A valine flanked by two glutamates, near the end of a helix, marked the binding site on the target, a bacterial polymerase nucleotidyl transferase domain-containing protein. The binder was a nanobody, numbered here sequentially along its chain. All structures and effects on binding were computed predictions, not measurements.

Target sequence: MLTPEERTSLDLIRAELEALLAPRRPRLILFGSKARNEETPDSDTDVAIIVPGLDRTLRQKIIEIIVRIEVERVTPLSTLILDAEEFERLKRRERRLALDIEREGIPL

Starting nanobody: EVQLVESGGGLVQPGRSLTLSCAASGFNKKAAIYGWYRQAPGKQRELVAAIKFELYLFADSVKGRFTISRDNAKNSIYLQMNSLRPEDTALYYCAAIRSHYHNKYWGQGTQVTVSS

A model of the two together, with the target as the first chain:
């Protein structure tokens, strides 16, 4: 379960990413133990960010937004940034991580 | 108990360089994010640089002049400050954020003064 502080940080991240990426839309997906309701006090908050047309320059800009908000709001996250086509490719190849996100993920 | 101790501050002329060090001790768990902040007289404390694993964030005012690094063997982080300007004058703080905790640990600060 996300804390109120984590929810707010993710909302802010989404808003800034939407502004950065317009008209493209990112997908933010909670996965891992918190999506499965199996979290412990030591569990990470795992979030996948699926981005159409992701390249190196765009990835760096996305990282800067995320880390800034994590630091400003003191809400460390475990983020995974993937290109949308690469995510589809991983699903077709049945890679464990992509299947976990697809099957258990909770859209944010 | 996590403790952060800064060192390396001093008086330097504009255009020169300094390296700040932050020694971290008392780790039961690794911090998720380390950062350097600064506070000039009469101003709010501001983030200068942060490091999360191999990911870096810099304030726009220091991009291209400052770098941040971490030496896990020494439990230390460093801020390399090049091309120093008078506006970089401030008390510099090291900070750490632990995974799954929403609190920040602070050092006591080290003064950097850039003056002719």
């Amino acid at each position: 379960m996300l804390t109120p502080e984590e929810r707010t940080s993710l909302d802010l991240i989404r808003a800034e990413l939407e502004a950065l990426l317009a008209p493209r839309r990112p997908r933010l997906i909670l996965f891992g133990s918190k999506a499965r309701n199996e979290e412990t006090p030591d569990s990470d908050t795992d979030v996948a960010i699926i981005v159409p047309g992701l390249d190196r320059t765009l990835r760096q800009k996305i990282i800067e937004i995320i880390v800034r908000i994590e630091v400003e709001r003191v809400t460390p996250l475990s983020t995974l940034i993937l290109d949308a086509e690469e995510f589809e490719r991983l699903k077709r190849r049945e890679r464990r991580l992509a299947l976990d996100i697809e099957r258990e993920g909770i859209p944010l | 108990e996590v403790q952060l101790v800064e060192s390396g501050g001093g008086l330097v002329q504009p255009g020169r360089s300094l390296t700040l060090s932050c020694a971290a001790s008392g780790f039961n768990k690794k911090a998720a994010i380390y950062g350097w902040y600064r506070q000039a007289p009469g101003k709010q404390r501001e983030l200068v640089a942060a490091i999360k694993f191999e990911l870096y964030l810099f304030a726009d005012s220091v991009k291209g002049r400052f770098t941040i690094s971490r030496d896990n063997a020494k439990n230390s982080i460093y801020l390399q400050m090049n091309s120093l300007r008078p506006e970089d004058t401030a008390l510099y703080y090291c900070a750490a954020i632990r995974s799954h905790y929403h609190n920040k640990y602070w050092g006591q600060g080290t003064q950097v003064t850039v003056s002719s």

In the starting model, nanobody residues Ile33, Leu47, Lys52, Leu55 and Leu57 lay along the target helix, from Ile63 to that valine, Val71. CDR3 reached the target's loops around Val74, Pro76 and Asp42, as well as its N-terminal region. Each candidate was built on and compared with the template, meaning the best design up to that point.

The first candidate, I33K in CDR1, was predicted to be severely damaging. Ile33 had rested against the target's Glu70 and Val71, and with lysine there the nanobody could not be placed reliably. Despite the nearby glutamate, a charged group was probably a poor substitute for hydrophobic cover over the valine.

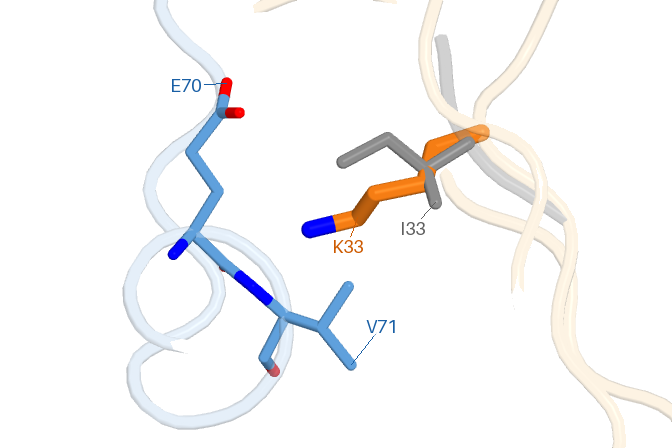
I33K laid onto the template's pose, with the old side chain in gray, the new one in orange, and target residues Glu70 and Val71 in blue. Only one of the repeated predictions is pictured each time, with dashes for its possible hydrogen bonds; the text follows the consensus of the predictions, so the two can differ.

H102N, in CDR3, was predicted to be damaging. The histidine had lain against the target's Thr3, Glu6 and Thr75, whereas the smaller asparagine only grazed the stretch from Val74 to Pro76. The nanobody's Ile97 also lost its packing with target Val74, so part of the cost may have been indirect.

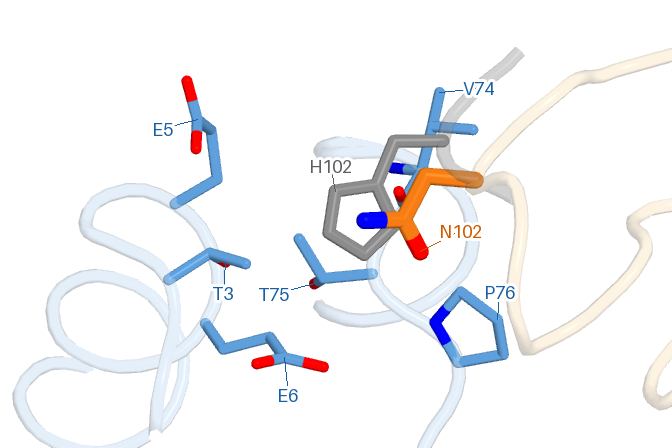
H102N among target residues Thr3, Glu6, Val74, Thr75 and Pro76.

For L57M, in CDR2, the predicted effect was advantageous. Methionine kept leucine's contacts with the target's Glu64, Val67 and Arg68 and extended to Val71, perhaps because an unbranched chain could follow the helix more closely. The pose shifted, bringing framework Tyr37 against target Val74 and into a hydrogen bond with the Val71 backbone, and framework Leu47 against target Glu72. Although the nanobody's Ile33, His100 and His102 gave up some packing, this candidate became the template.

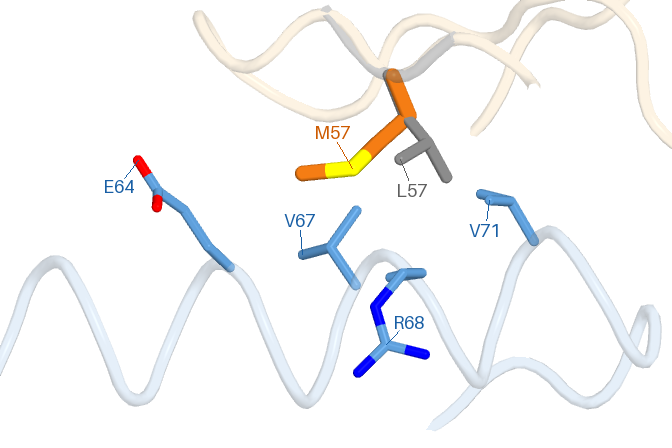
L57M beside target Glu64, Val67, Arg68 and Val71, with the old binder laid onto the new pose.

The neighbouring mutation F58Y was predicted to be tolerated, with no real change. Neither ring held a lasting contact with the target, so the added hydroxyl had no evident partner there. The template kept Phe58.

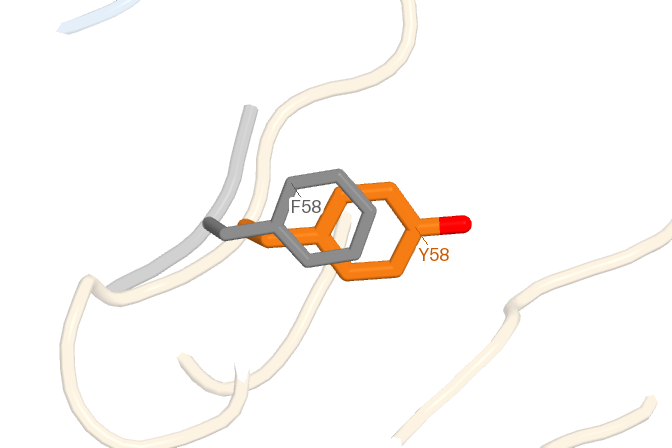
F58Y, with no target residue close enough to be drawn.

The next candidate combined I33Y, K52F and Y101F, one in each CDR, and was predicted to be highly damaging. In the template, Ile33 had covered target Val71, and Tyr101 had only skimmed target Asp44. Lys52 had lain against the target's Val67 and Glu70, forming a salt bridge with Glu70 and a hydrogen bond to the Leu77 backbone. The candidate yielded no dependable pose. Phenylalanine could supply neither polar bond, which made K52F a plausible cause, but the mutations were not separated.

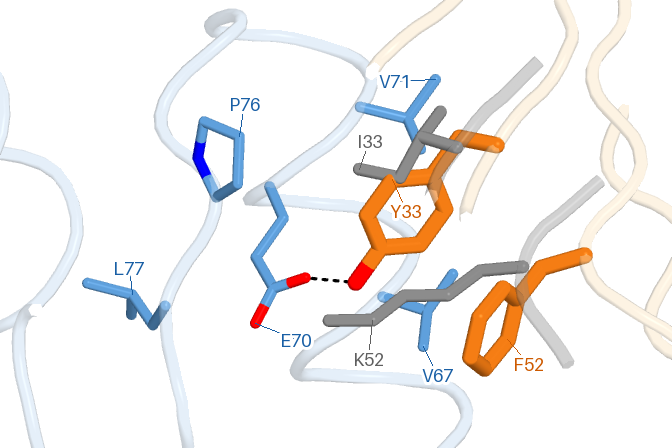
K52F and I33Y with target residues Val67, Glu70, Val71, Pro76 and Leu77.

L55D, in CDR2, was predicted to be advantageous. Leucine had been touching target Val67, and aspartate settled against target Ile63 as the pose shifted. The nanobody's Ile33 regained target Glu70, and its Leu47 reached target Arg68. Framework Tyr37 traded its hydrogen bond and its contact with target Val74 for packing against Val71, from which the nanobody's Ala50 withdrew. The aspartate formed no salt bridge, so the benefit may have come from this reseating. L55D joined L57M in the template.

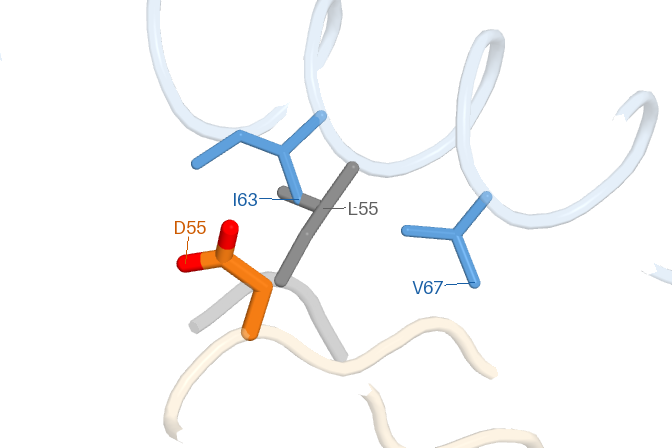
L55D near target Ile63 and Val67, with the old binder laid onto the new pose.

In CDR3, H102K was predicted to be tolerated, leaving the design about level. His102 had by then been touching target Glu6 and hydrogen bonding to the Val74 backbone, while lysine merely brushed target Thr3 and Val74. The contacts did not clearly explain why lysine was harmless when asparagine, on an earlier template, had not been. The mutation was not adopted here.

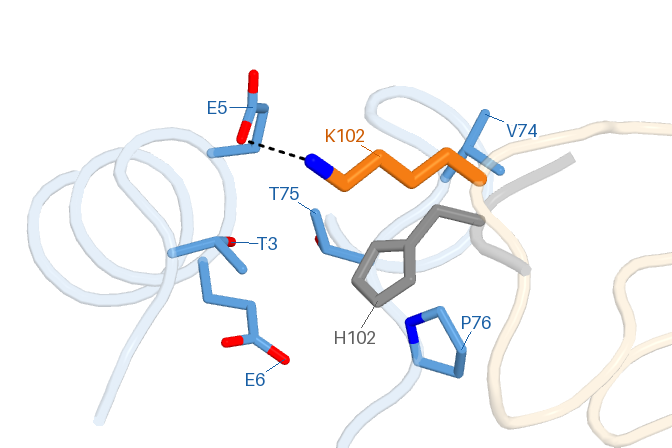
H102K with target residues Thr3, Glu6 and Val74.

S99T, in the same loop, came out as neutral in the prediction. Serine and threonine both made only glancing contact with target Pro76. The nanobody's His102 exchanged its hydrogen bond to target Val74 for packing against that proline, and the template stayed as it was.

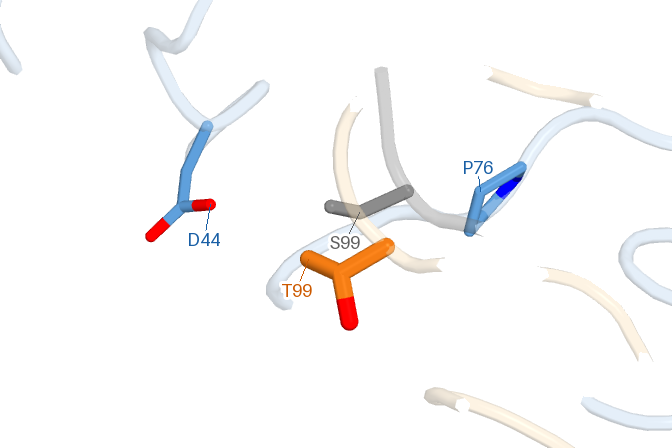
S99T near the target's Asp44 and Pro76.

Together, Y56T in CDR2 and I97V and H102K in CDR3 were predicted to be advantageous. Thr56 lost the tyrosine's packing against target Gln60 but kept the hydrogen bond to it, which came from the nanobody's backbone and needed no ring. Val97 covered the target's Val71, Val74 and Pro76, as isoleucine had. Lys102 gave up the histidine's contacts and scarcely reached target Val74. These contacts did not account for the gain. H102K alone had been neutral, which pointed to the other mutations or to the combination, and all three entered the template.

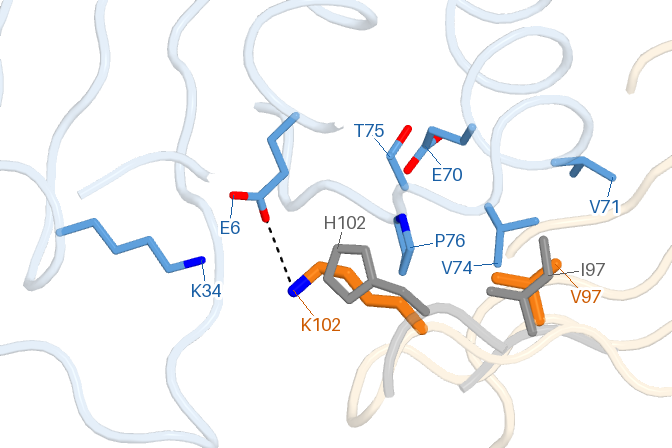
I97V and H102K with target residues Glu6, Val71, Val74 and Pro76.

On this new template, F58Y was again predicted to be tolerated without benefit. Either ring was only just within reach of target Glu64, suggesting a position at the rim of the interface, and Phe58 remained.

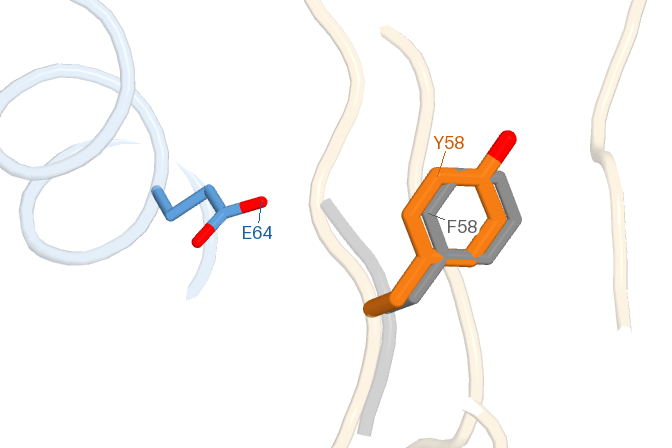
F58Y next to the target's Glu64.

M57V was predicted to be damaging. Methionine had spanned the target's Glu64, Val67 and Arg68, but valine held only the first two. The short, branched side chain apparently could not stretch to the arginine.

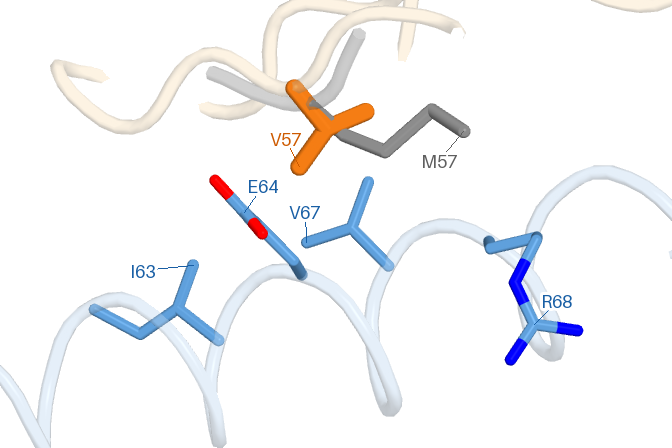
M57V against target residues Ile63, Glu64, Val67 and Arg68.

A larger residue at the same position, M57W, also had a damaging predicted effect. Tryptophan kept the target's Glu64 and Arg68 but lost Val67. The hydrogen bond from nanobody Thr56 to target Gln60 disappeared, as did a salt bridge from framework Lys63 to target Glu64. The rigid ring may have held this part of the nanobody off the helix.

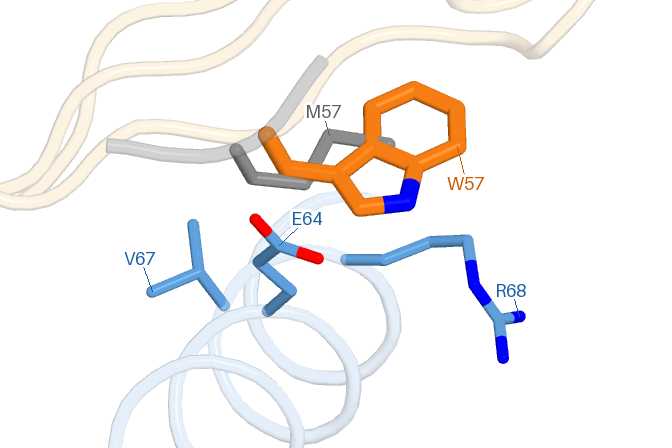
M57W beside the target's Glu64, Val67 and Arg68.

The CDR3 candidate S99Y was predicted to be tolerated, on a par with the template. Tyrosine turned serine's marginal contact with target Pro76 into real packing, as aromatic rings often do with proline. The added contact brought no overall gain, however, and Ser99 was retained.

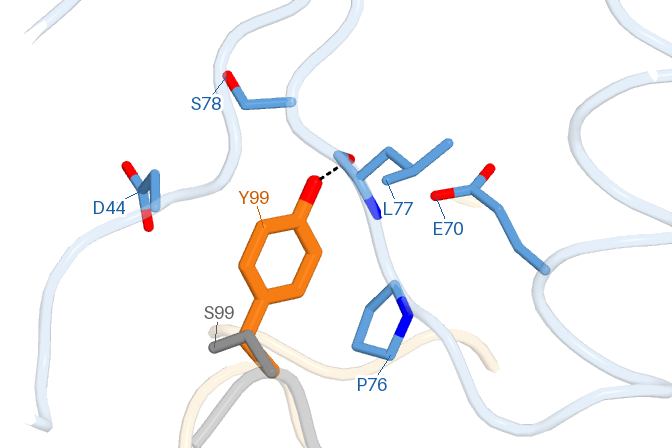
S99Y with target residues Asp44, Glu70, Pro76, Leu77 and Ser78.

A50L, in CDR2, was predicted to be damaging. Leucine pressed against the target's Val67 and Val71, which alanine had hardly reached, and the nanobody's Asp55 gained a salt bridge to target Arg59. However, framework Tyr37 and Leu47 both lost target Val71, and Leu47 also lost target Arg68. The extra bulk seemed to win its own contacts by displacing those of its neighbours.

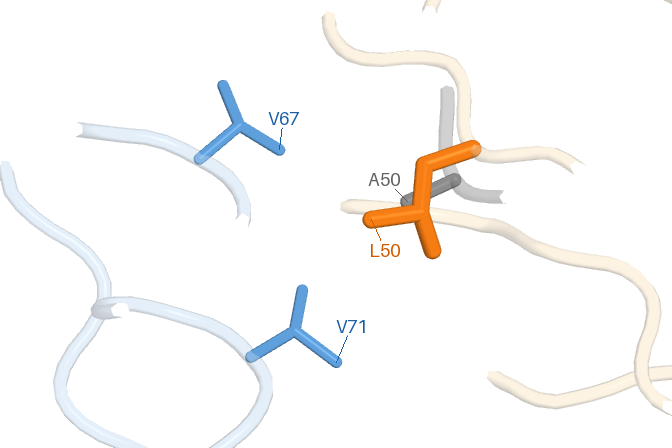
A50L facing the target's Val67 and Val71.

The single mutation K52N was predicted to be strongly damaging. The short, neutral asparagine sat at the very edge of the target's Val67 and Glu70, with neither the salt bridge to Glu70 nor the hydrogen bond to the Leu77 backbone. Framework Tyr37 left target Val71 and hydrogen bonded to Glu72, and the nanobody's Ala32 met target Pro76, but these gains did not compensate. Both the reach and the charge of lysine appeared to matter.

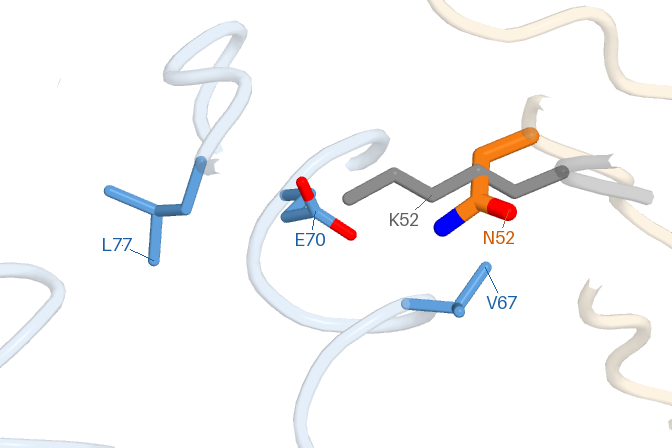
K52N with target residues Val67, Glu70 and Leu77.

With M57E, the predicted outcome was severely damaging. Glutamate preserved methionine's contacts with the target's Glu64, Val67 and Arg68 and even added a salt bridge to Arg68, while framework Tyr37 lost target Val71. Placing a carboxylate against a hydrophobic valine and near another glutamate probably cost more than the salt bridge returned.

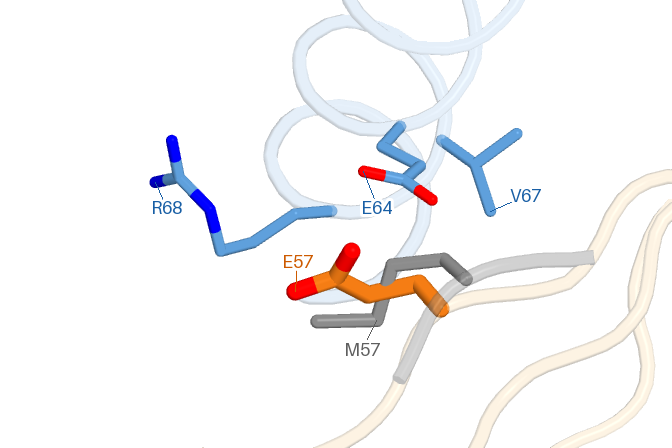
M57E among the target's Glu64, Val67 and Arg68.

A candidate carrying K52N and M57K in CDR2 with N103V in CDR3 was predicted to be very damaging. No credible pose emerged. In the template, Lys52 had bonded to the target's Glu70 and Leu77, Met57 had lain along the helix, and Asn103 had only brushed target Val74. K52N had already done great harm alone, so little could be inferred about the other two mutations.

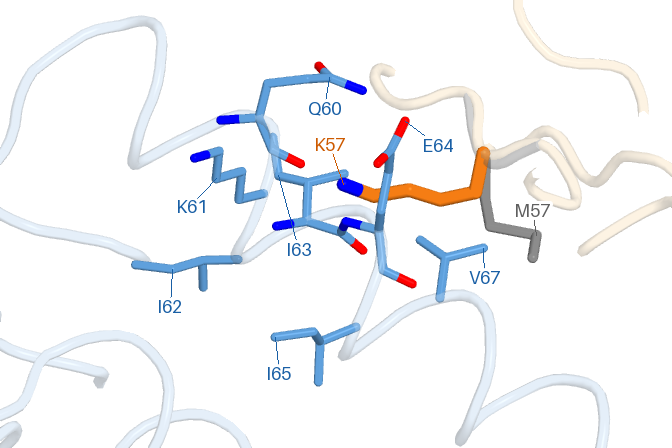
M57K laid onto the template's pose, near target Gln60, Ile63, Glu64 and Val67.

D55I was predicted to be highly damaging. Aspartate had sat against target Ile63, whereas isoleucine met target Val67 and Arg68 in a different pose. Since leucine had also fared worse than aspartate, a hydrophobic residue here may have drawn CDR2 toward the target's Val67 and away from a better seating.

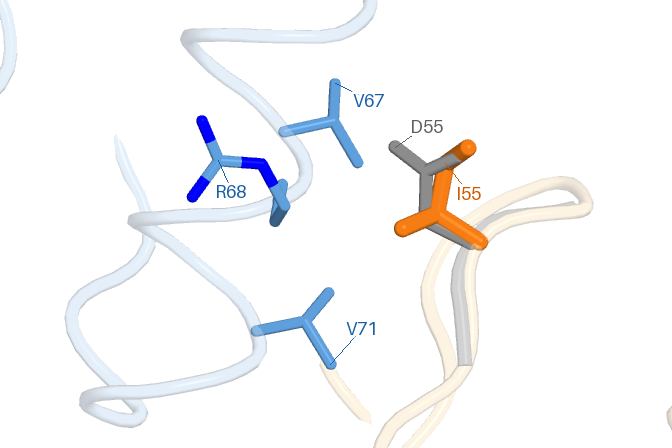
D55I beside target Val67, Arg68 and Val71, with the old binder laid onto the new pose.

The best design overall carried L55D, Y56T, L57M, I97V and H102K. It was predicted to be far better than the starting nanobody, and its interface was modelled with confidence.

Final nanobody: EVQLVESGGGLVQPGRSLTLSCAASGFNKKAAIYGWYRQAPGKQRELVAAIKFEDTMFADSVKGRFTISRDNAKNSIYLQMNSLRPEDTALYYCAAVRSHYKNKYWGQGTQVTVSS

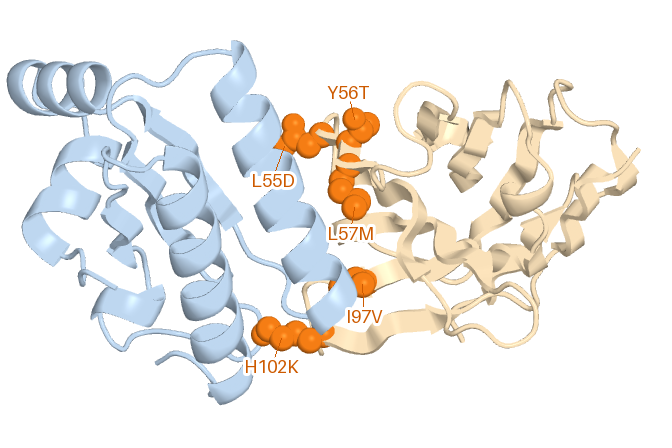
The whole final complex, with the target in pale blue, the binder in pale orange, and side chains that differ from the start as orange spheres.

Against this target, the predictions favored a long, positive side chain at nanobody position 52, where lysine joined the target's Glu70 to the Leu77 backbone. They also favored hydrophobic cover over target Val71, supplied by the nanobody's Ile33, Tyr37, Leu47 and Val97, with a small Ala50 leaving room for them. Along the helix, flexible, uncharged methionine did best at nanobody position 57, and aspartate did better than leucine or isoleucine at 55. Polar links completed the modelled interface, although their individual worth was not tested: the nanobody's Thr56 backbone to target Gln60, its Lys63 to target Glu64, and its His100 and Lys104 to the target backbone at Pro41 and Val71, respectively. Nanobody positions 58 and 99 accepted the substitutions tried, while 102 accepted lysine but, in the starting design, not asparagine.

The predictions disfavored a nanobody lacking Lys52, or carrying lysine at 33, leucine's bulk at 50, a branched hydrophobic residue at 55, or a short, very bulky or acidic one at 57. They did not reward new packing or a new salt bridge when it came with a loss of cover over the target's Val71.